The target is methylated-DNA-protein-cysteine methyltransferase from Gammaproteobacteria.

Target sequence: MSNENASHSAIFFCVRLIPKGKVASYGQIAQLAGLPGRARLVGRVLGMSPTPLPWFRVLRSNGQLAFPEASETARRQSAHLEQEGVAVKKNRVVLKNFGWQPSLDELFLIEAELQSLNTG

Starting minibinder: EMLDELTDQIDFFYFLAEEFLEEYGTEEAREIVERFARRVKGVKSPEEIRAIFRDFFAVVDEYEAEVAAEAEENQ

Modelled complex:
Amino acid sequence: MSNENASHSAIFFCVRLIPKGKVASYGQIAQLAGLPGRARLVGRVLGMSPTPLPWFRVLRSNGQLAFPEASETARRQSAHLEQEGVAVKKNRVVLKNFGWQPSLDELFLIEAELQSLNTG
Amino acid sequence: EMLDELTDQIDFFYFLAEEFLEEYGTEEAREIVERFARRVKGVKSPEEIRAIFRDFFAVVDEYEAEVAAEAEENQ
């Protein structure tokens, strides 16, 4: 049986680490969390989180928001991103401009956290 | 705090349900989604929607396990 607590904690950690003004895809978060191919698990964790997360910084790998353009949730996500200086056009963010590229220090933090979760 | 608004949580449920149906285009998968969509329509609080999420994923996990077991039996 997989250790779902460790996987959920790794996802929480990576999502909280996304800088203000940057975005990441569900697949990118899954890969950083040591869970390559588990993009849907990232969505599950964001939807079930008992505490607030910057969910609005997470989107699809092509830069599209996860919600239909006409939806209230897509509008709120766009508003939060615009407040952080992230341009949203036609329900899409240009990842070349706003995609999170973790620094070496950020990658070390993530790896240390993954190690801690696996040995605890 | 953005996903703790009831409307956002409801929309997130529909996103996750749509992803499930895109992967499993079976009548059983549609019936699962329709059952939980009916519960979501009556939701009045964040704790109700979180319970629906929990139950939905338990059923999805069981469905995926059945699909995997059936594939192995046919080997």

All structures and binding outcomes here are computed predictions, untested by experiment.

## Mutant 1: D11R

Problem: What does D11R, a charge reversal in the binder's first helix, do?

Solution: Predicted affinity is lower. Asp11 rests against the target's Phe67 and hydrogen-bonds to its Thr73, whereas the arginine mutant cannot be placed reliably. A short hydrogen-bond acceptor probably fits better.

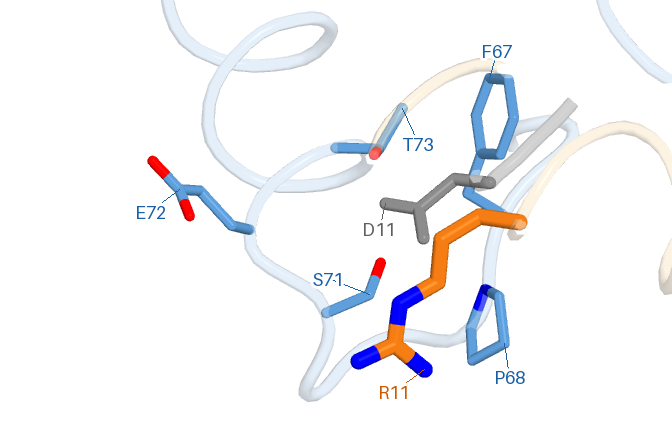
D11R beside target Phe67 and Thr73, with the old side chain gray, the new one orange and target residues blue. The close-ups each come from a single predicted structure, whose polar contacts are dashed; the text follows the consensus of the predictions, so the two can differ.

## Mutant 2: D8E

Problem: D8E lengthens an acidic side chain in helix 1. Does the extra carbon matter?

Solution: The mutant scores level with the parent, which stays. Glu8 loses a hydrogen bond to target Thr73 but still touches it and keeps the salt bridge to target Arg76, suggesting that the hydrogen bond is dispensable.

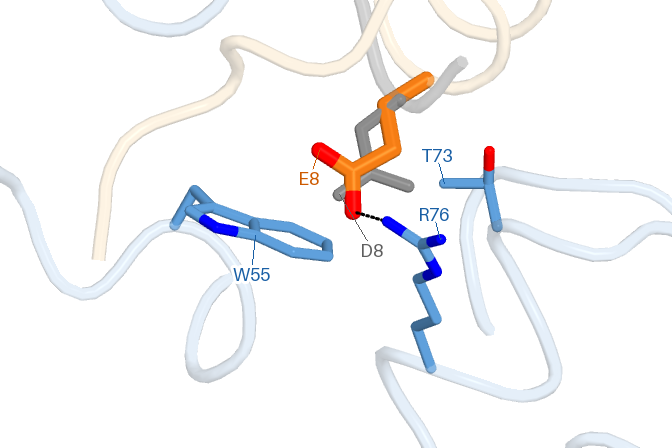
D8E with target Trp55, Thr73 and Arg76.

## Mutant 3: F15W

Problem: How does a larger aromatic ring fare in helix 1, with F15W?

Solution: Predicted affinity is about the same, so Phe15 remains. Both rings lie against target Tyr26 and Ala66, and tryptophan trades target Phe67 for Gly43. The site seems to accommodate extra bulk without rewarding it.

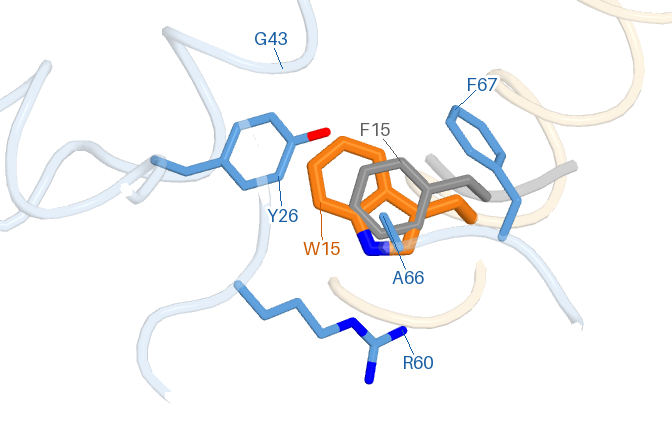
F15W among target Tyr26, Gly43, Ala66 and Phe67.

## Mutant 4: M2Y and F57D

Problem: What happens when M2Y in the N-terminal loop accompanies F57D in helix 3?

Solution: The pair ties with the parent in silico and is set aside. Met2 only grazes target Trp55, and Tyr2 finds no lasting partner. Asp57 keeps phenylalanine's contacts with target Arg44 and Met48 and adds a salt bridge to that arginine. This may offset the lost ring, though neither mutation is tested alone.

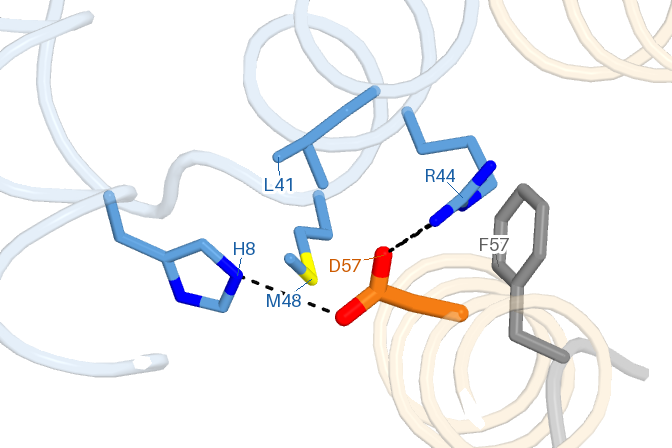
F57D near target Arg44 and Met48.

## Mutant 5: F12D

Problem: F12D swaps a ring for an acid in helix 1. What follows?

Solution: The mutation is predicted to weaken binding. Phe12 covers target Gly43, Leu46, Gly47 and Phe67, while the mutant has no dependable pose. Burying a charge on this nonpolar patch is likely costly.

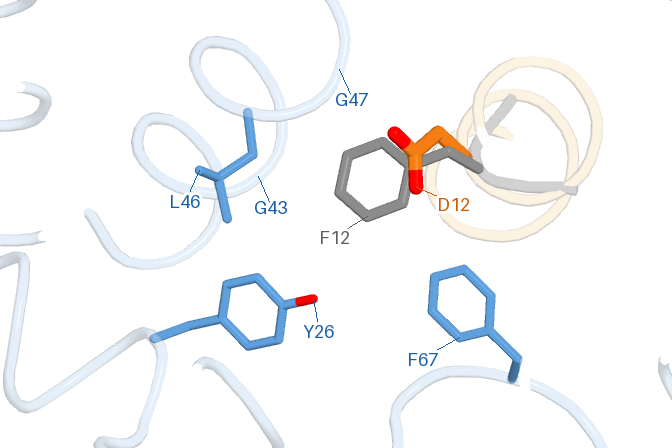
F12D, laid onto the parent's pose, with target Gly43, Leu46, Gly47 and Phe67.

## Mutant 6: F15I

Problem: How does the branched, nonpolar side chain of F15I compare with a ring?

Solution: It underperforms in silico. Phe15 contacts target Tyr26, Ala66 and Phe67, but the placement of Ile15 is uncertain. Since tryptophan is tolerated, this position appears to need an aromatic face.

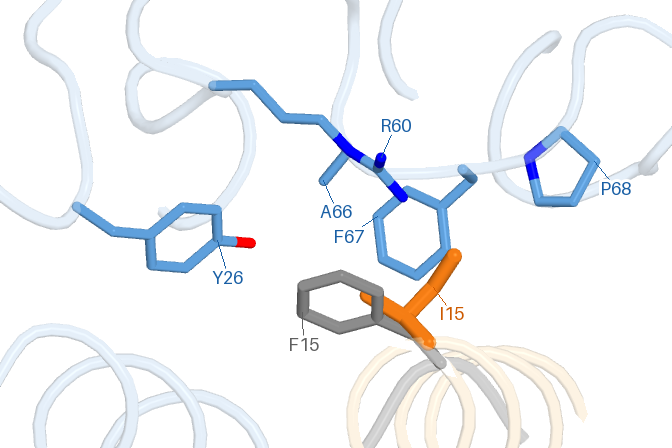
F15I beside target Tyr26, Ala66 and Phe67.

## Mutant 7: F53M

Problem: F53M puts a flexible side chain in helix 3. How does it rank?

Solution: It scores above the parent and replaces it. Phe53 touches target Gly47 and Met48, and Met53 only the latter. Elsewhere, binder Glu19 gains contact with target Arg40, while binder Asp11 loses its hydrogen bond to the backbone of target Thr73. Methionine may mold more easily to this surface.

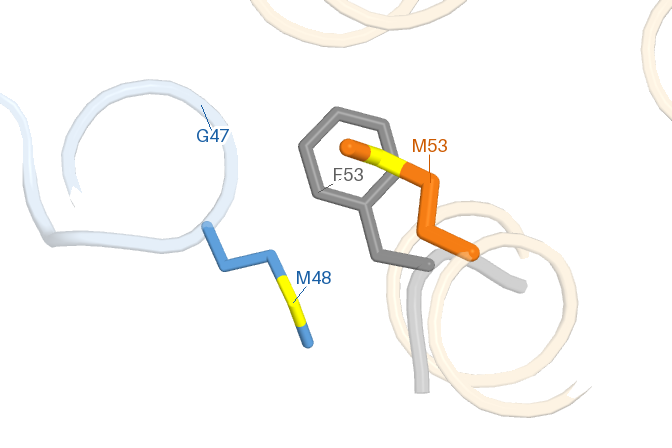
F53M with target Gly47 and Met48.

## Mutant 8: M53H

Problem: What if M53H places a polar ring at the same position?

Solution: Predicted affinity is far lower. Met53 leans on target Met48, and with histidine no convincing arrangement emerges. Both phenylalanine and methionine do better, pointing to a need for nonpolar contact.

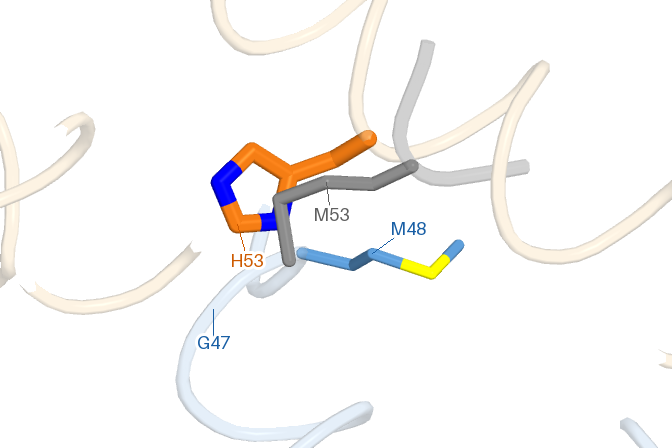
M53H with target Gly47 and Met48.

## Mutant 9: F57Q

Problem: What is the effect of F57Q, a neutral amide in helix 3?

Solution: The mutant scores far below the parent. Phe57 lies across target Arg44 and Met48, whereas glutamine leaves the docking unresolved. It plausibly offers neither the ring's broad surface nor aspartate's compensating charge.

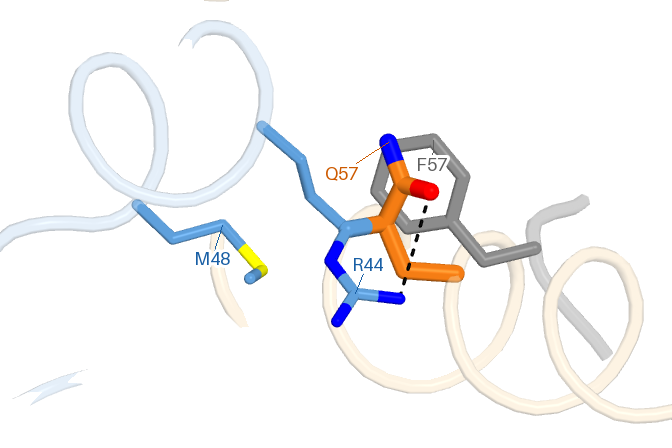
F57Q near target Arg44 and Met48.

## Mutant 10: L16Q and F57L

Problem: How do L16Q in helix 1 and F57L in helix 3 fare together?

Solution: They are predicted to weaken binding greatly. In the parent, Leu16 meets target Gly43 and Phe57 meets target Arg44 and Met48; the mutant's contacts cannot be trusted. Both mutations shed nonpolar surface, and either could be responsible.

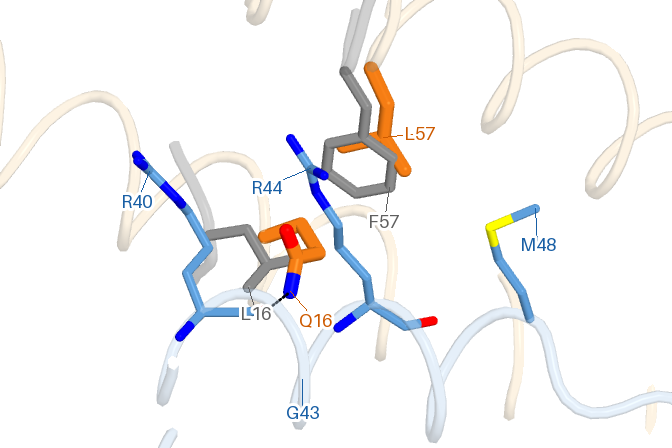
L16Q and F57L with target Gly43, Arg44 and Met48.

## Mutant 11: E23W

Problem: E23W exchanges an acid in helix 1 for a large ring. Which does the target favor?

Solution: The tryptophan mutant underperforms in silico, so Glu23 stays. Trp23 lies against target Arg40, where glutamate forms a salt bridge. Charge pairing seems worth more here than packing.

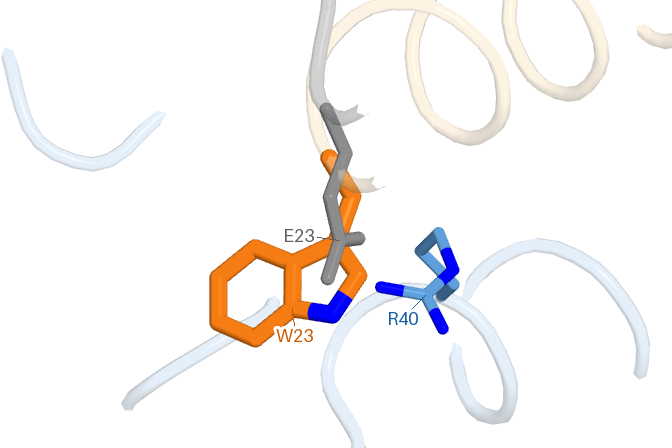
E23W beside target Arg40.

## Mutant 12: E1S

Problem: What does E1S do at the tip of the binder's N-terminal loop?

Solution: Predicted affinity is much higher, and this becomes the parent. Neither Glu1 nor Ser1 holds a steady contact, although the backbone of binder Asp4 gains a hydrogen bond to target Arg76. The loop may settle differently, but the contacts do not explain so large a gain.

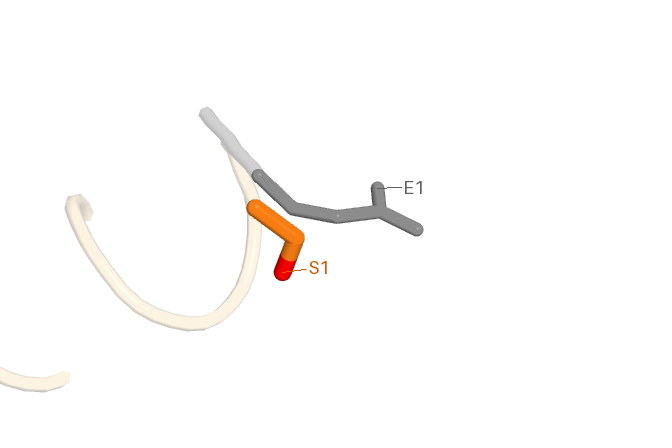
E1S, with no target residue close enough to draw.

## Mutant 13: D4L

Problem: D4L makes that loop more hydrophobic. What is the result?

Solution: It outperforms the parent in silico and is carried forward. Asp4's salt bridge and hydrogen bond with target Arg76 give way to Leu4 packing against target Gly47 and Trp55. Binder Met2 now pairs backbone to backbone with target Leu53, and binder Leu3 reaches target Thr51 and Pro52. Leucine apparently anchors the loop in a new position, outweighing some lost packing along helix 1.

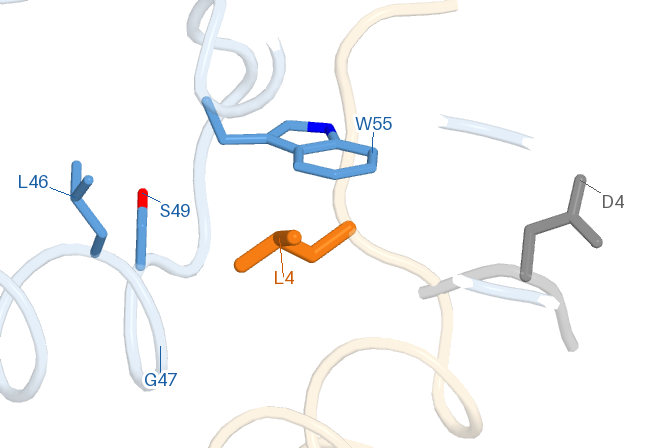
D4L near target Gly47 and Trp55, with the old binder laid onto the new pose.

## Mutant 14: M2V and Q9H

Problem: What comes of combining M2V in the loop with Q9H in helix 1?

Solution: The pair is predicted to strengthen binding, and both are kept. On the target, Val2 retains the Leu53 backbone bond and Phe56 contact, gives up Pro52 and Pro54, and adds His80 contact and a hydrogen bond from its backbone to Trp55. His9 preserves glutamine's bond to the backbone of target Gly47 and also touches target Met48. Either mutation could supply the gain.

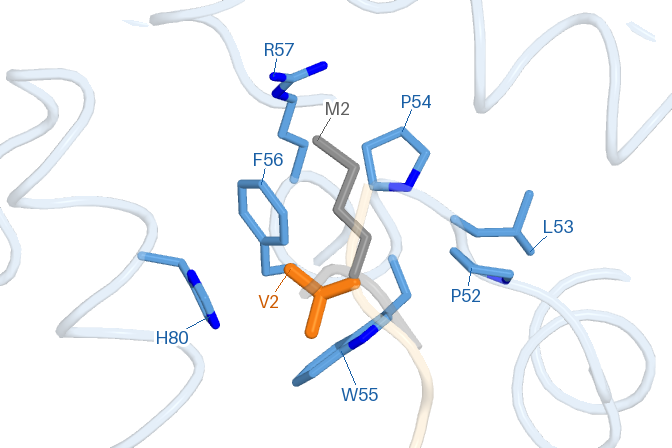
M2V among target Leu53, Trp55, Phe56 and His80.

## Mutant 15: F57Y

Problem: F57Y adds a hydroxyl to the ring in helix 3. Does it matter?

Solution: The mutant scores below the parent and is dropped. Both rings touch target Arg44 and Met48, so the contacts leave the loss unexplained. The hydroxyl may be partly buried without a partner.

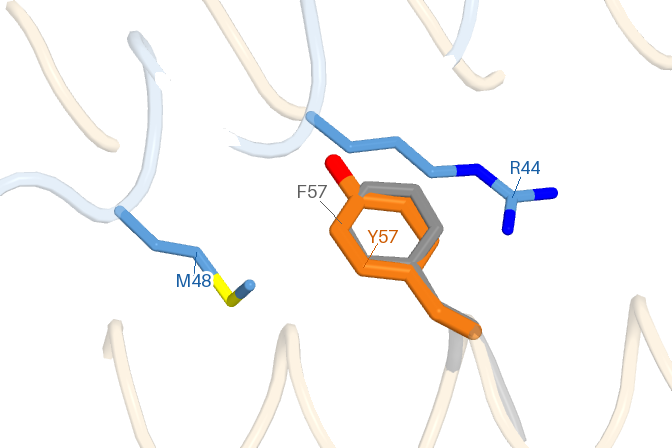
F57Y against target Arg44 and Met48.

## Mutant 16: V2E

Problem: How does a charge in the binder's loop fare, with V2E?

Solution: Predicted affinity is essentially unchanged, and Val2 stays. Glu2 keeps the hydrogen bonds to target Leu53 and Trp55 and the packing against target Phe56 and His80. Those bonds use the binder's backbone, which may explain the tolerance.

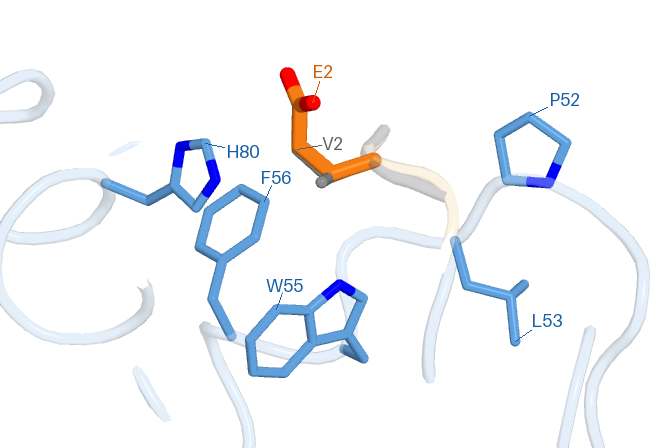
V2E among target Leu53, Trp55, Phe56 and His80.

## What the predictions favor

The best design carries E1S, M2V, D4L, Q9H and F53M. It scores far above the start in silico, with a confidently modelled interface.

Final sequence: SVLLELTDHIDFFYFLAEEFLEEYGTEEAREIVERFARRVKGVKSPEEIRAIMRDFFAVVDEYEAEVAAEAEENQ

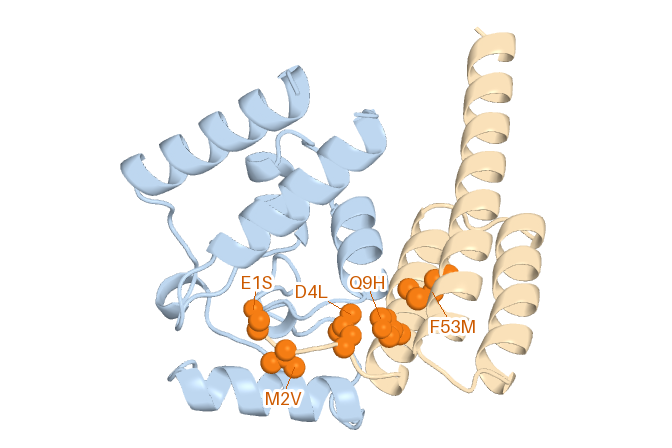
The final complex, with the target pale blue, the binder pale orange and side chains that differ from the start as orange spheres.

The predictions favor a nonpolar center on the binder: Phe12 over target Leu46, Gly47 and Phe67, an aromatic residue at 15 beside target Tyr26, and methionine at 53 against target Met48. Leu16 and Phe57 both meet target Arg44; aspartate at 57 is tolerated, at least alongside M2Y.

Around this center, binder acids pair with target arginines: Glu5 and Asp8 with Arg76, Glu19 with Arg60, Glu23 and Glu64 with Arg40, and Asp61 with Arg44. The binder's loop does best with serine at 1, backbone hydrogen bonds at 2 and leucine at 4, with His9 nearby bonding to target Gly47.

The models disfavor arginine at 11, aspartate at 12, isoleucine at 15, tryptophan at 23, histidine at 53, glutamine or tyrosine at 57, and L16Q combined with F57L.